# Substitutions in a minibinder against a DUF2808 domain

The binder covers a surface of strands and adjoining loops on a DUF2808 domain-containing protein from Synechococcaceae. Small residues and aromatic rings make up much of this surface, with polar and charged side chains around them. Every structure and outcome here comes from prediction, and nothing has been measured.

Target sequence: MSRVLRWFLLGALSLGATTPGRSLELNGQSYFTQPPWRVEFTNYDWLVDQGGPEYFFTVSLAQNAGADLGGLVITQTSGSDQTFWIDPTQTTAFFGRPRQEGTAIPVRAQFHEQKRIMRVEFPEPPPAGSTLTVVLRPPNNPSLNDLYLFAVEALPAGPNPAAAPLGFARMEILDDWGR

Starting binder, 66 residues: QDDDDMSAAEYLRMYKKFRQQRRADGDDDDDADAALERRALKQFIKYQYGDIDPDLLEELLEAFDQ

In silico complex, binder last:
């Protein structure tokens, strides 16, 4: 499918040097020339039904990423409770990591409850070279103990963004008996 | 992120299932070029699983494309 285009995309990295702070376009899509590849996940409240938990998703962009960060897409892909609410009006972001919180980053967030998709957009995209954290705030933890998995994808700033996979965040939720 | 439990092959199978589910749901059809997605995915695997044999990586990506 994409073997020839794969090597031509490496050539497109040289084009990224001519448009700093802006996403590159190929075939009408914005994309990262050096995509982020990792998400760090932390939660401090890990018991079923705990109130007011915070889910911290941290992403780092290389200085040569070739695009600013336009958004994150966070999808619950497994876990026994598929109905717990995540309030998008409480979603926040900041530069830095949990417990090293820097300047706040404006966000617009949407939660597609039935599809379990949290979409986070940055009206002021964090620049290449940044480290930042998005915080999701459900009213309560899930009601069922399980390992919850979230597929995380990064979107470059710009039109028709091509998503970059960041892997799966893992959230282990336990009951009162440590199960 | 803990990286101790999931092999590259297992990750690609899970990611393929996730992508198939998103397309089956018809949700906001991403118009992402398959080549750009594959490029980002290849780069993710190389960084996350830095000691992967390049020939094995190509074999896994070919299987992913099926």
């Amino acid at each position: 499918m994409s073997r020839v285009l794969r090597w031509f995309l490496l050539g497109a990295l040289s084009l990224g040097a001519t448009t700093p702070g802006r996403s590159l376009e190929l075939n009408g899509q914005s994309y990262f020339t050096q995509p982020p590849w990792r998400v760090e996940f932390t939660n401090y409240d890990w018991l079923v039904d705990q109130g007011g938990p915070e889910y911290f998703f941290t992403v780092s962009l290389a200085q040569n990423a070739g695009a600013d960060l336009g958004g994150l897409v966070i999808t619950q892909t497994s876990g026994s409770d598929q109905t717990f609410w995540i309030d998008p009006t409480q979603t926040t972001a900041f530069f830095g990591r949990p417990r090293q919180e820097g300047t706040a980053i404006p966000v617009r967030a949407q939660f597609h409850e039935q599809k379990r998709i949290m979409r986070v957009e940055f009206p002021e995209p964090p620049p290449a070279g940044s480290t930042l954290t998005v915080v999701l705030r459900p009213p309560n933890n899930p009601s069922l103990n399980d390992l919850y998995l979230f597929a995380v994808e990064a979107l470059p700033a710009g039109p028709n963004p091509a998503a970059a996979p960041l892997g799966f965040a893992r959230m282990e939720i336990l009951d009162d008996w440590g199960r | 992120q803990d990286d101790d439990d999931m092999s590259a092959a297992e990750y690609l199978r899970m990611y393929k299932k996730f992508r198939q589910q998103r397309r089956a749901d018809g949700d906001d059809d991403d118009d992402a070029d398959a080549a750009l997605e594959r490029r980002a995915l290849k780069q993710f695997i190389k960084y996350q699983y830095g000691d992967i044999d390049p020939d094995l990586l190509e074999e896994l990506l070919e299987a992913f494309d099926q």

On binder helix 1, Y11 and M14 lie against target F168, Y15 meets target P165, and R22 forms a salt bridge with target E153. On helix 2, L36 rests against target Q29, Y31 and A162, while F44 covers target W37 and P165 to G167. Each round makes substitutions in the baseline, the best binder so far.

## The helices over the target's strands

Round 1 makes A34I+A40I+L41M, and the variant ranks far worse than the starting design. It cannot be placed reliably on the target. In the baseline, A34 has no steady contact, A40 sits against target P35 and A164, and L41 touches target P165. A branched isoleucine may crowd the space that alanine fits, but the substitutions are not separated. None is kept.

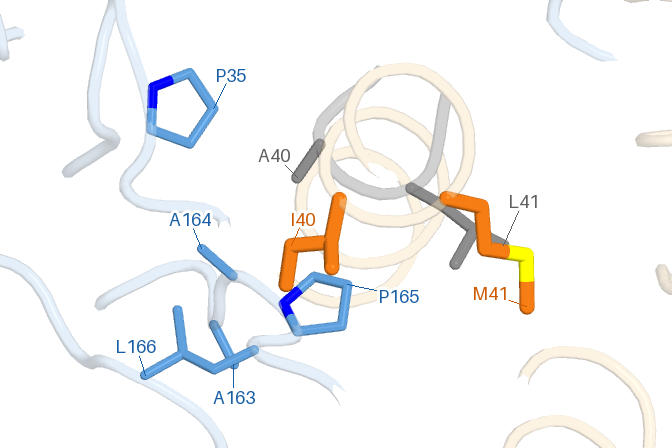
A40I and L41M near target P35, A164 and P165, with the variant laid onto the earlier pose; old side chains are gray, new ones orange and target residues blue. Throughout, dashed lines are the polar contacts of just the one model drawn; the text follows the consensus of the predictions, so the two can differ.

Round 2, D33H+F44E, scores about level with the baseline, which stays. Binder position 33 loses its backbone hydrogen bond to target Q29. The binder takes a different pose, in which E44 leaves the phenylalanine's site, lies against target F168 and pairs with target R170. The new salt bridge may offset the lost nonpolar contact.

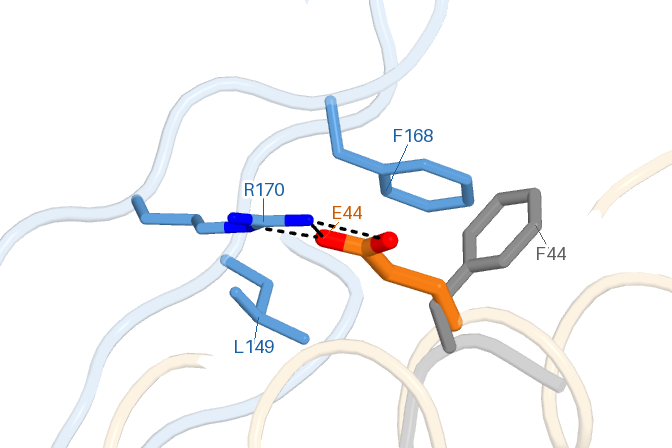
F44E with target L149, F168 and R170, the old binder laid onto the new pose.

With Y11M+F18I in round 3, the design is expected to be a much stronger binder and becomes the baseline. M11 keeps the contact with target F168 but not G167. I18 touches only target T77, where F18 also reached T75, A151 and E153. The pose shifts: binder M6 reaches target F168, and binder Y15 settles against target A151 and hydrogen-bonds to the V152 backbone, while binder Q48 leaves target W37. The smaller side chains may let helix 1 seat Y15 better, though neither substitution can be credited alone.

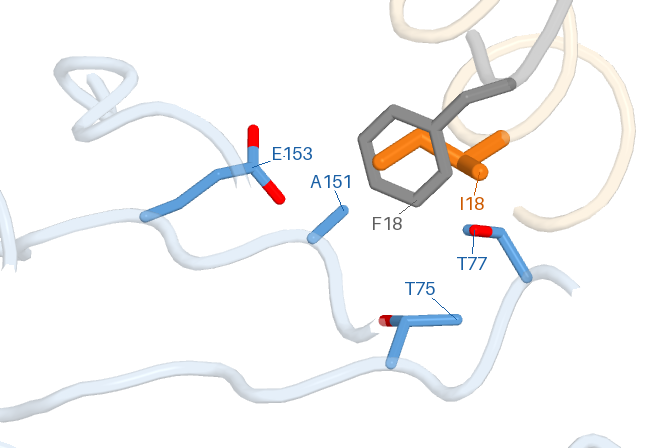
F18I beside target T75, T77, A151 and E153.

In round 4, I18M+A32Q makes the modelled interaction weaker and is dropped. M18 adds contact with target T75 and A151, Q32 hydrogen-bonds to the backbone of target A163, and polar contacts appear elsewhere. However, binder Y15 gives up target A151 and its bonds to the V152 and G167 backbone, bonding to target E153 instead. The longer methionine plausibly competes with Y15 for room over that alanine.

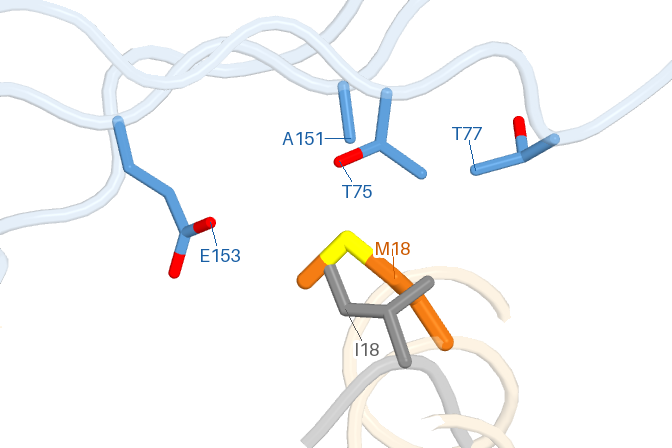
I18M beside target T75, T77, A151 and E153.

## The binder's loops and the polar rim

Round 5 brings D4Y+D30S+L41M and scores above the baseline, so all three carry forward. D4 had a salt bridge and a backbone hydrogen bond with target R170, whereas Y4 lies across target L147, L149 and R170. Binder position 30 trades a glancing contact with target P161 for one with Q29, and M41 meets target P165 as leucine did. Covering the target's leucines with a ring is a plausible source of the gain. The result also suggests that L41M alone does not explain round 1.

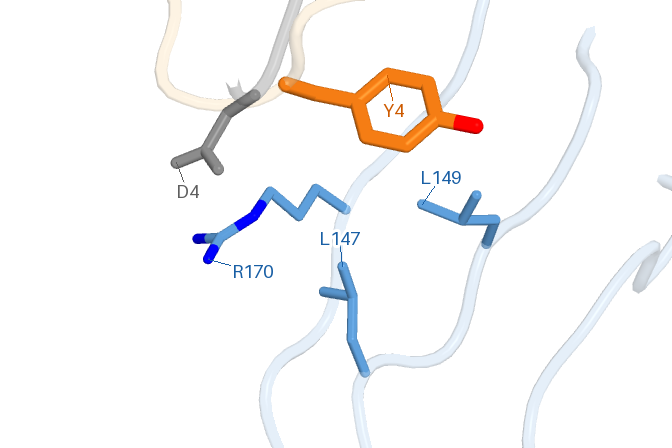
D4Y with target L147, L149 and R170.

Round 6 tries M6Y+S30D+E37R, which ranks far worse and is discarded. No dependable binding arrangement emerges. In the baseline, M6 touches target F168, and E37 contacts target A162 and hydrogen-bonds to the A163 backbone. Since S30D restores an earlier residue, suspicion falls on the rigid ring at 6 or the reversed charge at 37.

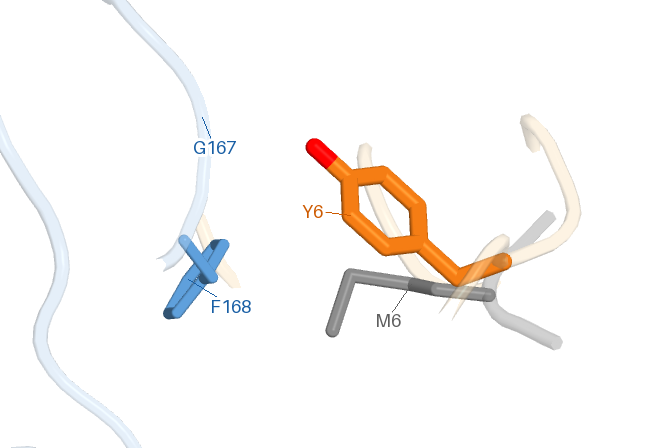
M6Y near target G167 and F168, with the variant overlaid on the earlier pose.

After R19E+D25G+E37T in round 7, the design is expected to be a weaker binder, and the baseline holds. Binder position 19 has no steady contact either way. G25 loses the salt bridge to target K115, and T37 stays against target A162 without the bond to A163. The pose shifts, adding some contacts but pulling binder D33 and L36 off target Q29. These losses may outweigh the gains, and glycine may also loosen the helix.

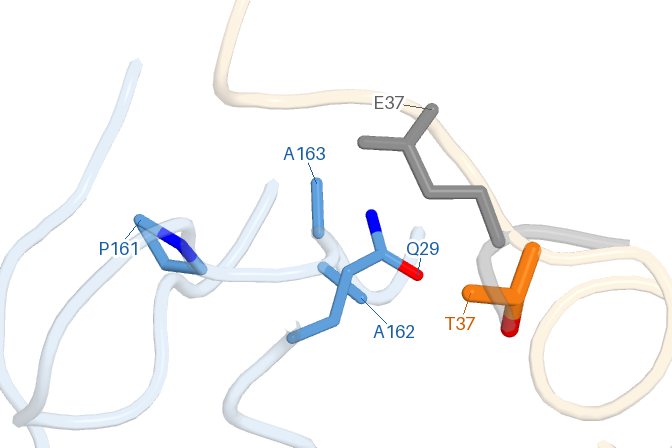
E37T near target Q29, P161, A162 and A163.

Round 8, R22Y+D33L+E37H, scores far below the baseline and is not kept. The binder's placement becomes uncertain. Each replaced residue made a polar link: R22 to target E153, D33 to target Q29, and E37 to the backbone of target A163. Removing them together may leave the rim poorly anchored, though their separate costs are unknown.

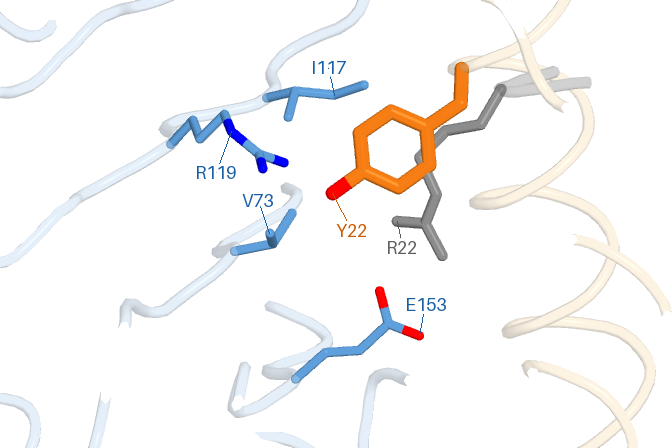
R22Y among target V73, I117, R119 and E153.

## Around target W37 and F168

In round 9, the substitutions are R19A+F44Y+Y47R, and the modelled interaction gets much weaker. With no reliable complex predicted, the baseline stays. R19 had no steady partner, Y47 leaned on target W37, and F44 covered target W37, P165, L166 and G167. An added hydroxyl at 44 could be hard to accommodate in that largely nonpolar site, but this round does not isolate it.

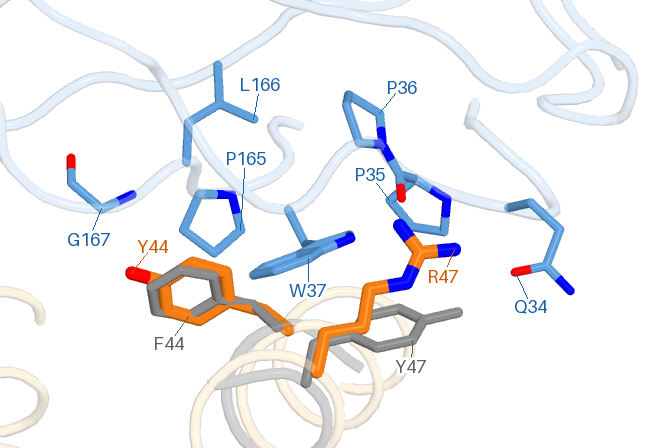
F44Y and Y47R near target W37 and P165 to G167, with the variant laid onto the earlier pose.

Round 10 makes M14F+M41L and ranks far worse, so it is set aside. The variant finds no convincing position on the target. In the baseline, M14 touches target F168 and M41 touches target P165. Earlier baselines tolerated leucine at 41, so the likelier problem is a stiff phenyl ring replacing flexible methionine at 14.

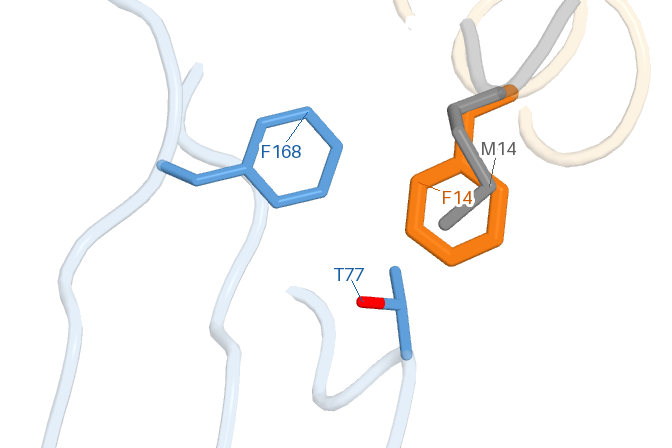
M14F near target T77 and F168, with the variant overlaid on the earlier pose.

Y15N+E37M, in round 11, is expected to give a much weaker binder and is dropped. Its placement is unresolved. Baseline Y15 contacts target A151, E153, P165, G167 and F168 and hydrogen-bonds to the V152 and G167 backbone. Asparagine is probably too short to do the same, and a methionine side chain at 37 cannot replace glutamate's bond to target A163.

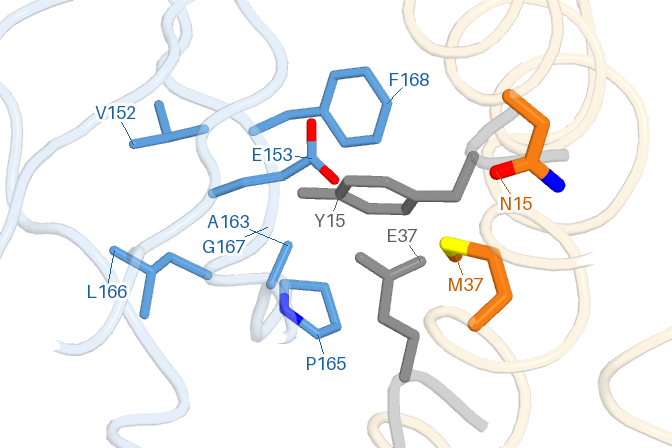
Y15N and E37M near target V152, A163, P165 and G167, with the variant laid onto the earlier pose.

Round 12 tests Y15I+D25Y+D29Q, which scores far below the baseline and does not replace it. Again the complex is poorly defined. Isoleucine is nonpolar but lacks tyrosine's reach and hydroxyl. Y25 removes the charge that paired with target K115, while D29 had no steady contact. This round and the previous one both point to binder Y15, though neither changes it alone.

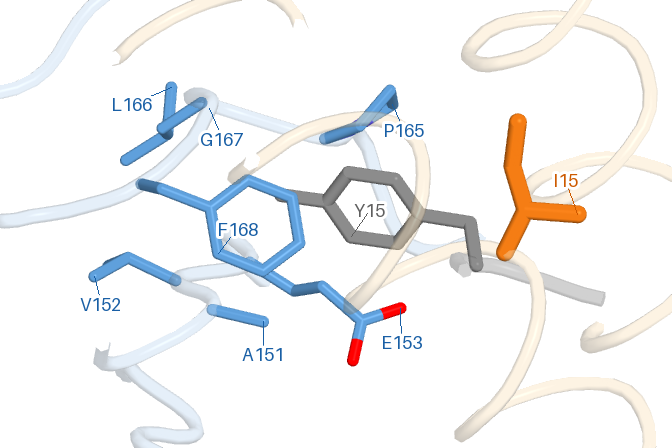
Y15I near target A151, V152, E153 and G167, with the variant overlaid on the earlier pose.

Round 13, D29R+Y47F, ranks about the same, leaving the baseline in place. Binder position 29 still has no steady partner, and F47 rests on target W37 as tyrosine did. The hydroxyl at 47 appears dispensable.

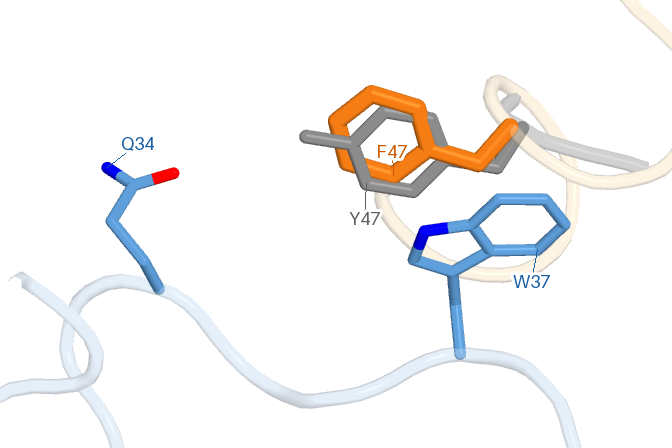
Y47F beside target Q34 and W37.

## Helix 2 beside target Q29

With D33M+R39E+Y47R in round 14, the modelled interaction gets stronger, and the variant becomes the baseline. M33 gives up hydrogen bonds to target Q29 but lies across Q29, N160, P161 and A162. Binder D28 gains hydrogen bonds to target Q29 and N160. E39 loses arginine's bonds to the backbone of target F32 and T33, and binder I18 and E37 also lose their contacts. Better coverage of the target loop may outweigh these losses. R47 still lies against target W37, which adds to the suspicion of F44Y in round 9.

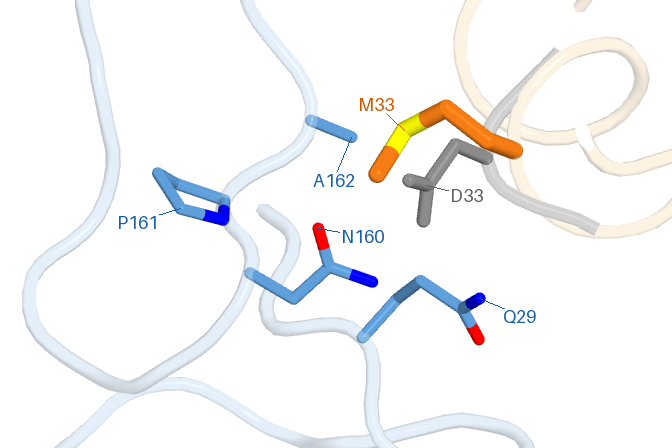
D33M with target Q29, N160, P161 and A162.

Round 15 makes A32E+K42R, scores about even with the baseline, and is not carried forward. A32 only grazes target N27 and Q29, and E32 grazes the latter. Neither side chain at binder position 42 has a steady contact, consistent with the lack of change.

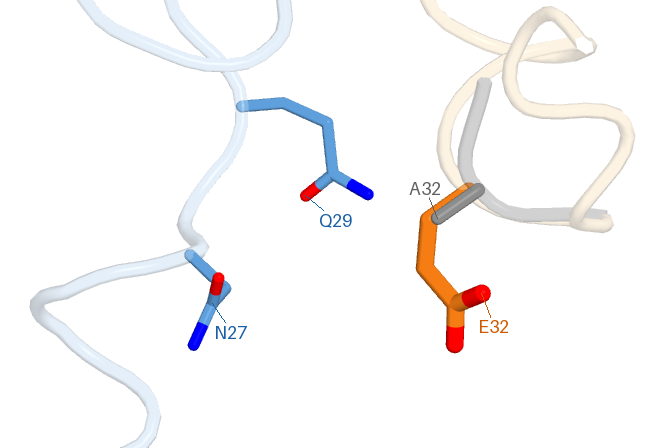
A32E near target N27 and Q29.

## The whole interface

The best design comes from round 14 and carries D4Y+Y11M+F18I+D30S+D33M+R39E+L41M+Y47R. It ranks far better than the start, and its interface is predicted with confidence.

Final binder: QDDYDMSAAEMLRMYKKIRQQRRADGDDDSDAMAALEREAMKQFIKRQYGDIDPDLLEELLEAFDQ

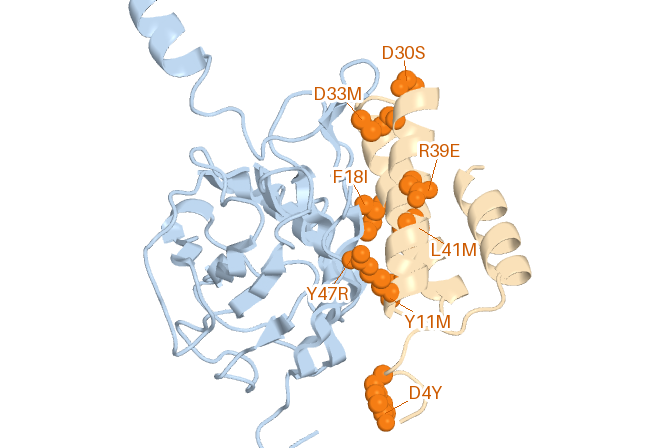
The final complex, with the target pale blue, the binder pale orange and side chains that differ from the start as orange spheres.

The predictions favor a tyrosine at binder position 15, with its ring on the target's strands and hydrogen bonds to the backbone of target V152 and G167. Around it, they favor flexible methionines at 6, 11 and 14 against target F168, and a compact isoleucine at 18. Tyrosine at 4 accompanies a gain, although in the final complex it holds only a backbone hydrogen bond to target R170.

On helix 2, the favored face is mostly nonpolar: M33 and L36 by target Q29 and A162, a small A40 against target A164, M41 on target P165, and F44 between target W37 and P165 to G167. Position 47 accepts an aromatic ring or arginine against target W37. At the rim, binder R22 and D25 pair with target E153 and K115, respectively, and binder D28 hydrogen-bonds to target Q29 and N160.

The predictions disfavor replacing binder Y15 or crowding it from position 18, putting rings at 6 or 14, adding bulk at 40 or a hydroxyl at 44, and removing the rim's salt bridges. Each of these preferences is inferred from substitutions made in combination.